# A nanobody against a DUF1801 domain-containing protein

Let's begin with the starting design, a nanobody that sits against a helical patch of its target, a DUF1801 domain-containing protein. Every structure and binding effect here is computed rather than measured, and could be mistaken.

The target sequence: MTPGRQPDRNDNQTGPTDVVPAEWIASLPTARQRDDGAQLLQIFGKATGVEPVMWGPSIVGYGALHYRYASGREGDTAKVGFSPRSSAISLYGLQVPGAQDHLVQLGRHRLGAGCVYVPTLAQANLDVLAEVVALAWRA

The starting nanobody: QVQLQESGGGLVQAGGSLRLSCAASGSDISDYFAGWYRQAPGKQREFVAISYKTLTFYAGSVKGRFTISRDNAKNTVYLQMNSLEPEDTAVYYCNVIIDGKRYWGQGTQVTVSA

The predicted pose of the binder on its target:
């Protein structure tokens, strides 16, 4: 049975789905997104030792963190993860204590409010990426 | 268009092994995702394994028992199935994804007897 739309769920809630991450990556529109996504599956899988799950429509996530806002709202998110986008790769959960020393060696990137953006893995230092994912996974 | 031909299915006792082959023609599949799915009677088709270049990924239920591989010179994808269980009984389908489009073979029957 193909997974269907969840009834009565809040559409803006990001949580785990049963979509297979490798299948989702295979369906991405460009060769670059597919290449980068496949390499990220390997890098994150090796660094974390766990199976990925899709969080929402486009985030490949590993593990889970529970959070609680000051308002009392709470939820779960992936501990680390990634999303190959049309113009860049979003990397989630990597801005942990100690990560900055690694990130300066990653290659071209931008820092966002909760993520790291790299344009492509071809221009990134993949050993550094693996190290920072492992650091963030232990954090 | 790419055409996919599976072979290697059959009847095997629990604990046994089979190797499935998927020969592709009409397009070189070396740089595309290629994989295996299966469908047991009365169930939906489910993911088994997928390969992209040298990278491989497996469903949890087959990890450690099944191995996907490629021979790009023969334009062929393989599935080595070890430690087979009756629950592995299904029609196994080869699948290749080219530019976002899925192409399927006709399927090959695998039957694992107790």
């Amino acid at each position: 049975m193909t997974p269907g739309r969840q009834p009565d769920r809040n559409d803006n809630q990001t949580g785990p789905t049963d979509v297979v991450p490798a299948e989702w990556i295979a369906s991405l529109p460009t060769a670059r997104q597919r290449d980068d996504g496949a390499q990220l599956l390997q890098i994150f899988g090796k660094a974390t030792g766990v199976e990925p799950v899709m969080w929402g429509p486009s985030i490949v996530g590993y593990g889970a963190l529970h959070y609680r806002y000051a308002s009392g709202r709470e939820g779960d998110t992936a501990k680390v993860g990634f999303s190959p986008r049309s113009s860049a790769i979003s990397l989630y959960g990597l801005q942990v204590p100690g990560a900055q020393d690694h990130l300066v060696q990653l290659g071209r990137h931008r820092l966002g409010a909760g993520c790291v953006y790299v344009p492509t893995l071809a221009q990134a230092n993949l050993d550094v990426l693996a190290e920072v994912v492992a650091l963030a996974w232990r954090a | 268009q790419v055409q996919l031909q599976e072979s290697g299915g059959g009847l095997v006792q629990a604990g046994g092994s089979l190797r499935l082959s998927c020969a592709a023609s009409g397009s070189d599949i070396s740089d595309y995702f290629a994989g295996w799915y299966r469908q047991a009677p009365g169930k939906q088709r489910e993911f088994v394994a997928i390969s992209y270049k040298t990278l491989t990924f497996y469903a949890g239920s087959v990890k450690g028992r099944f191995t996907i591989s490629r021979d790009n010179a023969k334009n062929t994808v393989y599935l080595q199935m070890n430690s087979l269980e009756p629950e592995d009984t299904a029609v196994y389908y080869c699948n290749v994804i080219i530019d976002g489009k899925r192409y399927w073979g006709q399927g090959t029957q695998v039957t694992v007897s107790a």

Numbering runs sequentially along each chain and follows no antibody scheme. The binder's F33, in CDR1, rests on target A26, R34 and A38. From CDR2, Y52 and K53 meet target D35, while L55 and F57 cover target A38, Q42, A22 and L41. From CDR3, I97 touches target A26, and D99 and R102 form salt bridges with target R34 and E23, respectively. The framework joins in too, placing Y37 on target E23, F47 on target V20 and K63 on target E51.

Each variant is made from the best design so far and compared with it. We'll call that design the parent sequence.

## The binder's loops along the target helices

Our first variant combines L55R, F57Y and D99P, and it seems to diminish predicted affinity. The binder's R55 hydrogen-bonds to target Q42, and its Y57 to the backbone of target A38. P99 still touches target R34, but proline has no charge to sustain the salt bridge. The new hydrogen bonds apparently don't cover the costs, though we can't assign those to one edit.

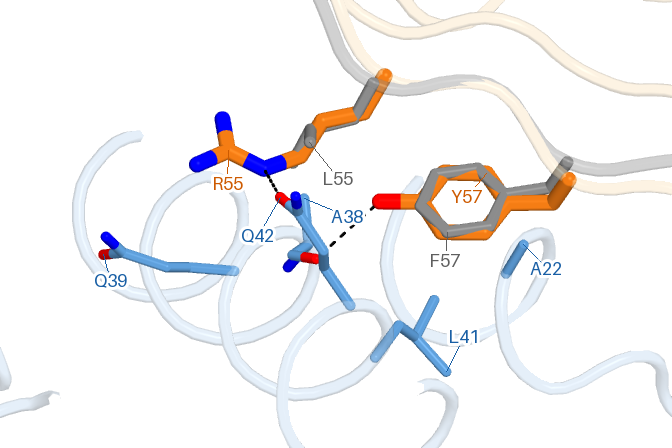
Binder edits F57Y and L55R near target A22, A38, L41 and Q42, with old side chains in gray, new ones in orange and target residues in blue. Throughout, dashed lines are the polar contacts of just the one model drawn; the description keeps to bonds found in a majority of the models.

Following F33Y and I50Y, the target is expected to be bound worse than by the parent sequence. The binder's ring at 33 keeps target A26 but loses R34 and A38. Binder position 50, which only grazed the surface, now rests on target A22. Perhaps the enlarged side chains compete for room.

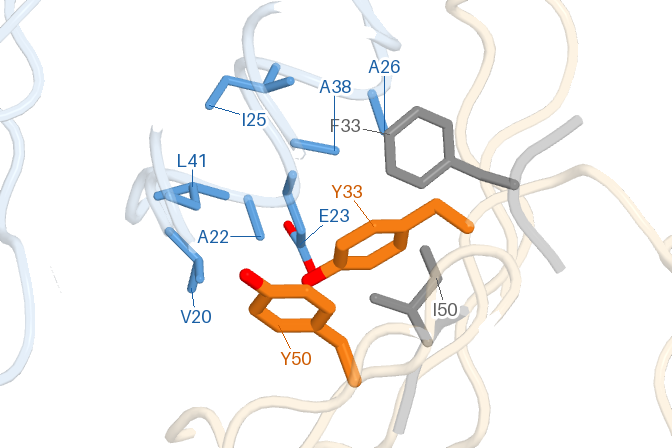
Binder edits F33Y and I50Y near target A22, A26 and A38.

Against the target, the variant with Y52F, L55R and F57S performs far worse than the parent sequence in the prediction. It has no reliable pose, so we can only say what was removed: the hydroxyl that bonded to target D35, the leucine on target A38 and Q42, and the ring on target A22 and L41. That may be too much of CDR2 to disturb together.

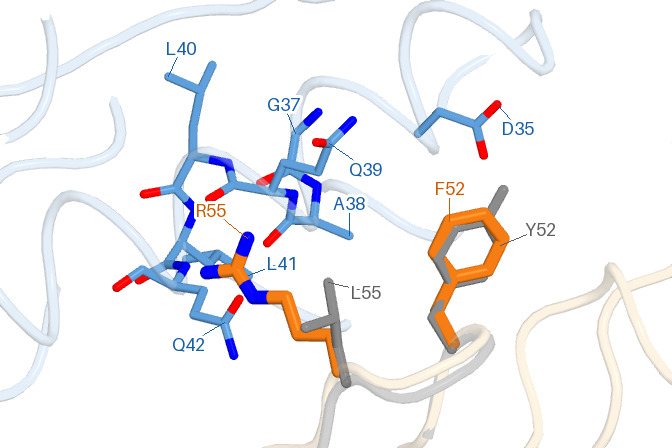
Binder edits L55R and Y52F, laid onto the earlier design's pose, near target D35, A38, L41 and Q42.

As far as predicted binding goes, K53R with L55R is strongly detrimental. Again the nanobody can't be placed with confidence. Arginine preserves the charge that binder K53 offered target D35, but changes its shape and reach. At binder position 55, it puts a charge where leucine covered the methyl group of target A38. Either edit could contribute.

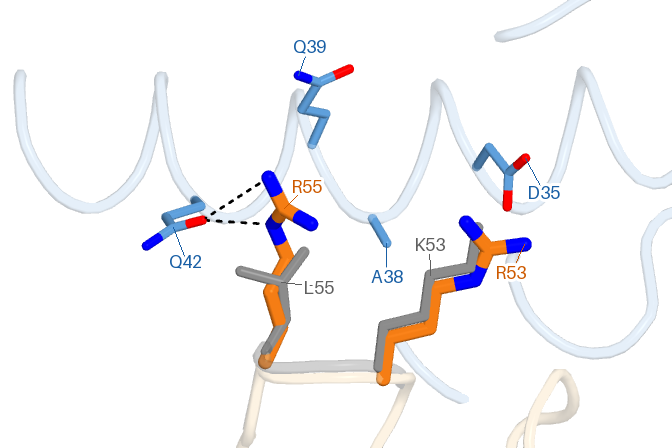
Binder edits L55R and K53R near target D35, A38, Q39 and Q42.

If L55S is made alone, binding is predicted to be poorer. The binder's leucine lay against target A38 and Q42, and serine hardly reaches either. This edit isolates the position, and it suggests that the nonpolar bulk of leucine is useful there.

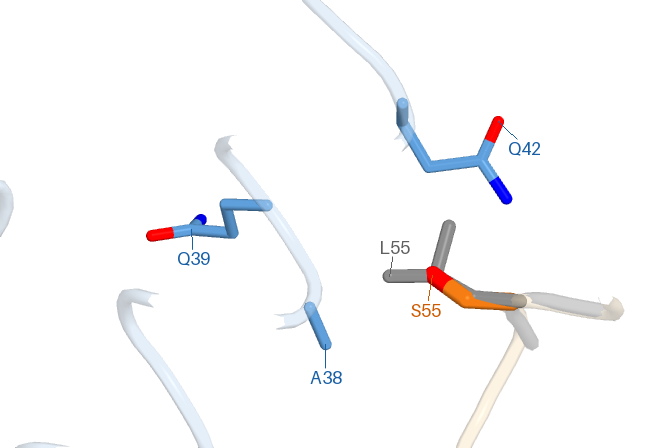
Binder edit L55S near target A38, Q39 and Q42.

D99E seems to leave modelled affinity intact. Glutamate keeps the negative charge and adds a methylene, yet the salt bridge to target R34 disappears and no lasting contact replaces it. We can infer that this bridge contributes little in this setting. With no gain, the edit isn't carried forward.

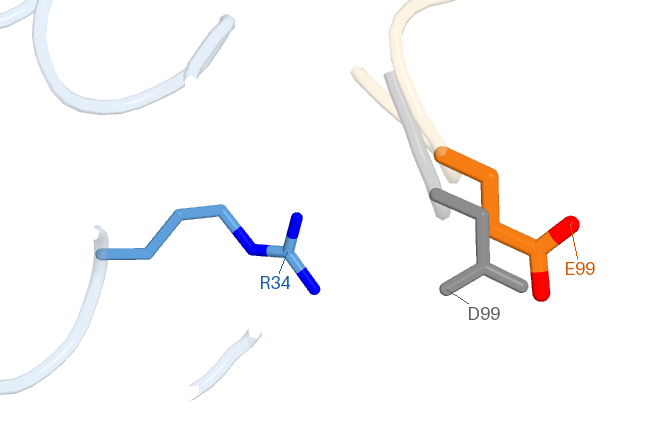
Binder edit D99E near target R34.

Following F33N, we expect the target to be bound far worse than by the parent sequence. The binder's phenylalanine spanned target A26, R34 and A38, and with asparagine no dependable pose emerges. A small polar amide probably can't replace a broad ring lying over alanines and an arginine.

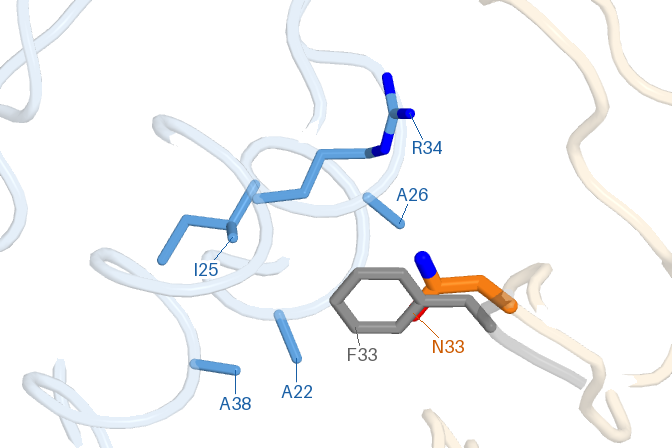
Binder edit F33N near target A26, R34 and A38.

## CDR2 and the surface around target A38 and Q42

The L55G variant is computed to perform worse against the target than the parent sequence. Without a side chain, the binder residue loses target A38 and only brushes Q42. Glycine may also loosen the loop, but lost packing would explain both this result and the one for serine.

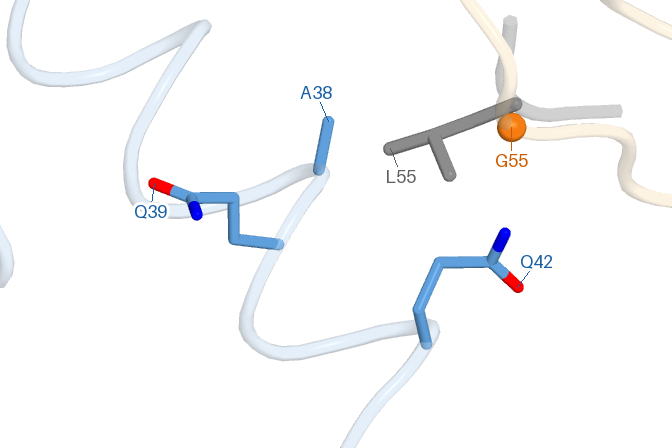
Binder edit L55G near target A38, Q39 and Q42.

For predicted binding, L55S together with D99E is detrimental. The binder's S55 touches target Q42 but gives up A38, and its E99 again finds no steady partner. That matches the separate edits, so serine is the likely cause. Our parent sequence is still the starting design.

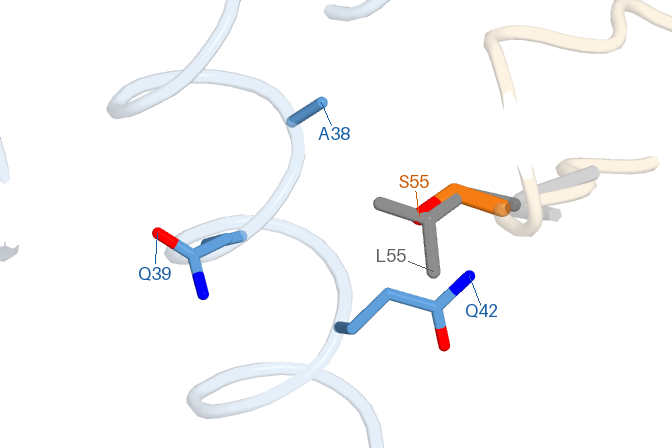
Binder edit L55S beside target A38, Q39 and Q42.

If F57S and R102K are made, binding is predicted to be better. The binder's S57 leaves target L41 and scarcely meets A22. But look at its neighbours: binder L55 now reaches target L41, and binder T54 gains a hydrogen bond to target Q42. K102 keeps the packing and salt bridge that arginine had with target E23. CDR2 may be settling differently, though we can't credit either edit alone. Both go into the parent sequence.

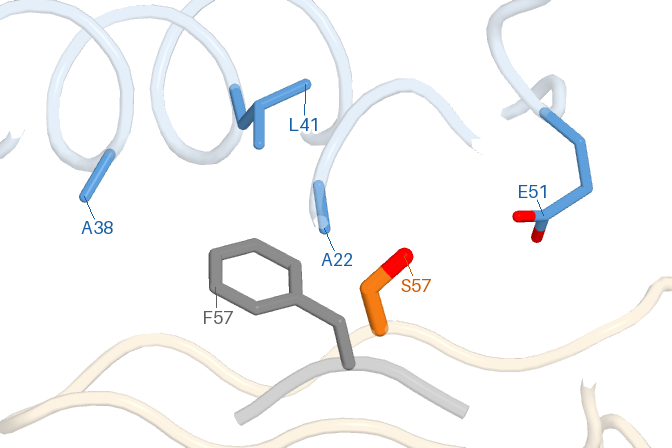
Binder edit F57S near target A22, A38, L41 and E51.

I50V with T54Y appears to leave predicted affinity about where it was. The pose shifts: binder position 50 moves from target A22 to V20, and Y54 leans on target Q42 where threonine hydrogen-bonded to it. The binder's F33 trades target R34 for A22 and E23, its Y52 gains target I25 but loses the bond to D35, and its L55 leaves target A38. These changes may roughly cancel, and neither edit is kept.

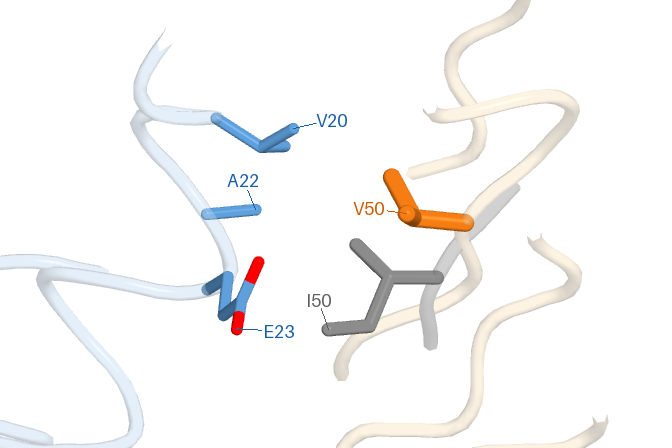
Binder edit I50V near target V20, A22 and E23.

Following F33N and L55S, the target is predicted to be held far more weakly than by the parent sequence. No trustworthy pose remains. The binder's F33 had covered target I25, A26 and R34, and its L55 target A38, L41 and Q42. Each edit hurt separately in the starting design, and together they presumably remove too much nonpolar surface.

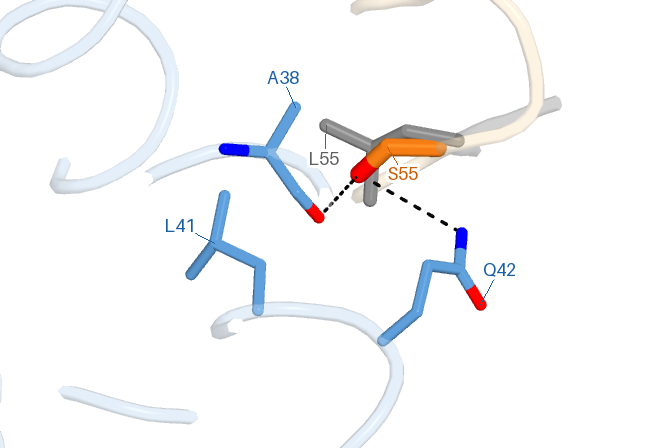
Binder edit L55S near target A38, L41 and Q42.

Against the target, the variant with T54V and L55K is modelled as far worse than the parent sequence, and its placement is uncertain. Valine resembles threonine in shape but has no hydroxyl to offer target Q42. Lysine brings a charge to the patch around target A38 and L41. That echoes the arginine variants at binder position 55, although none of them isolates the charge.

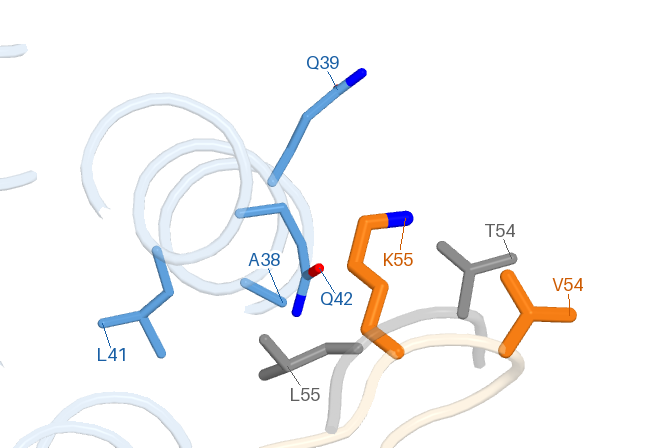
Binder edits L55K and T54V near target A38, L41 and Q42.

## The surface around target A22, A26 and R34

As far as binding the target goes, the combination of F33Y, Y52F and I97F is predicted to be beneficial. The binder's Y33 lies on target A26 and R34 and hydrogen-bonds to the R34 backbone. Its F52 loses the hydrogen bond to target D35 but stays against D35 and A38. The larger F97 reaches target E23 as well as A26, and binder D99 regains its bridge to target R34.

Remember that F33Y lost ground alongside I50Y. Its value may depend on its neighbours, or the other edits may supply the gain here. All three join the parent sequence.

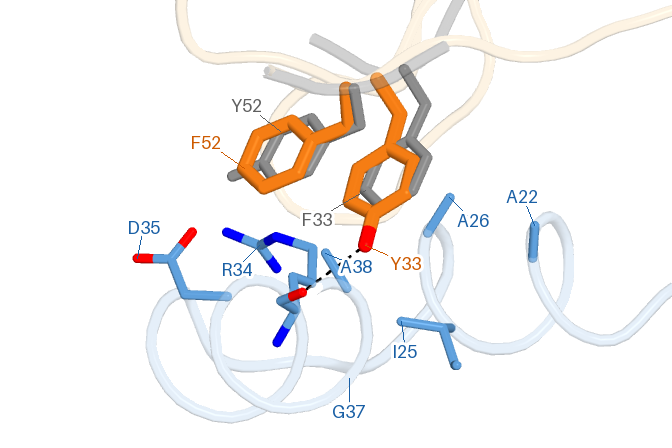
Binder edits F33Y and Y52F near target A26, R34, D35 and A38.

If S57F is made, binding is expected to be better. Serine barely reached target A22, whereas the restored ring lies against target V20, A22 and P52, a nonpolar patch that should suit it. Originally this ring sat on target A22 and L41, so it has returned to somewhat different partners. Serine may never have been the source of the earlier gain, or the intervening edits may have changed what fits. F57 is carried forward.

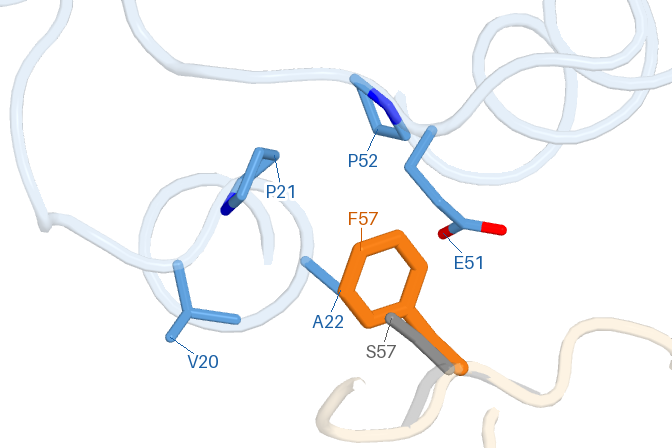
Binder edit S57F near target V20, A22 and P52.

F97G with D99G seems to diminish computed affinity sharply. The binder loses its ring on target E23 and A26 and its bridge to target R34, and neither glycine holds a contact. The pose shifts too: binder Y33 lets go of target R34, while binder F52 slides off target D35 onto A26 and R34. Since losing the bridge was tolerated with D99E, the missing ring or a floppier CDR3 is the likelier cause. The parent sequence stays.

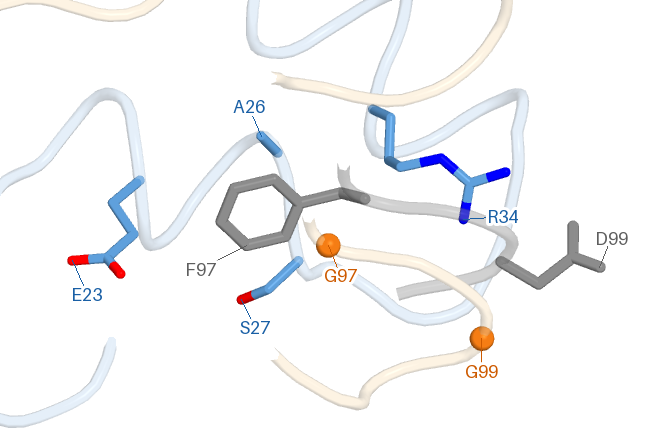
Binder edits F97G and D99G near target E23, A26 and R34.

Following Y33E, the target is predicted to be bound far worse than by the parent sequence. You might imagine glutamate pairing with target R34, but no convincing pose appears. The edit removes the ring on target A26 and R34, along with the hydroxyl that reached the backbone. As with asparagine, the loss of aromatic surface is a plausible reason, and the edit is dropped.

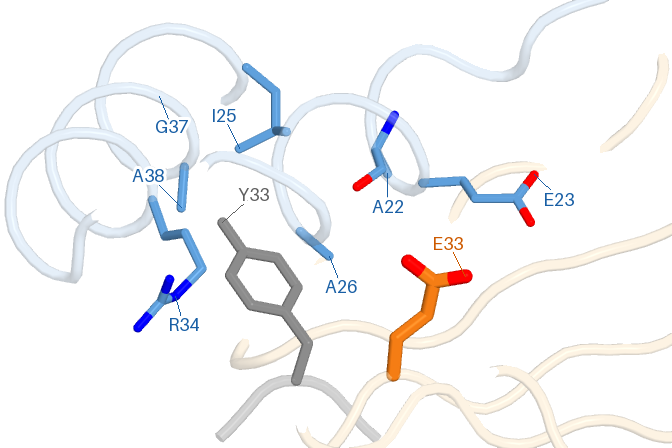
Binder edit Y33E near target A26, R34 and A38.

## The whole interface

The best design overall is the one produced by S57F. It differs from the start by F33Y, Y52F, I97F and R102K. Its interface is modelled with confidence, and it is predicted to bind far better than the starting design.

Its sequence: QVQLQESGGGLVQAGGSLRLSCAASGSDISDYYAGWYRQAPGKQREFVAISFKTLTFYAGSVKGRFTISRDNAKNTVYLQMNSLEPEDTAVYYCNVFIDGKKYWGQGTQVTVSA

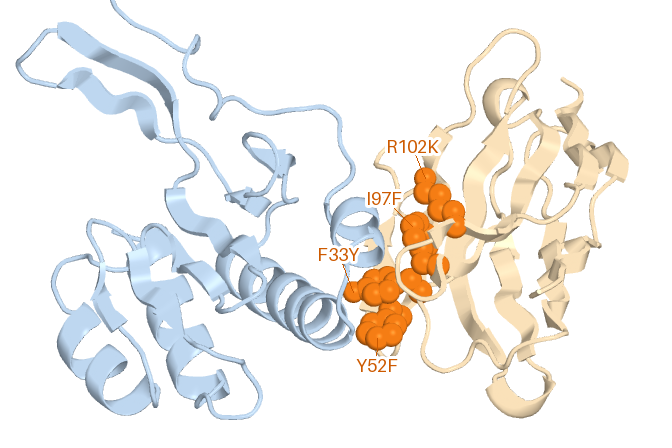
The final complex, with the target in pale blue, the binder in pale orange and side chains that differ from the start as orange spheres.

So what does this target want? The predictions favor an aromatic ring at binder position 33, over target A26 and R34, and leucine at 55, against target A38, L41 and Q42. In the final setting they also favor phenylalanine at 57, on target V20, A22 and P52. The binder's Y33, F52 and F97 are supported as a group, with F52 on target D35 and A38 and F97 on target E23 and A26.

Around that core, the favored design keeps polar partners, mostly untested on their own: binder Y37 and K102 for target E23, K53 for target D35, T54 for target Q42, K63 for target E51, and the apparently more dispensable D99 for target R34.

The predictions argue against small polar or acidic residues at binder position 33, tiny or positively charged ones at 55, and paired glycines at 97 and 99. Above all, they favor keeping the target's exposed nonpolar surface covered with large nonpolar or aromatic side chains.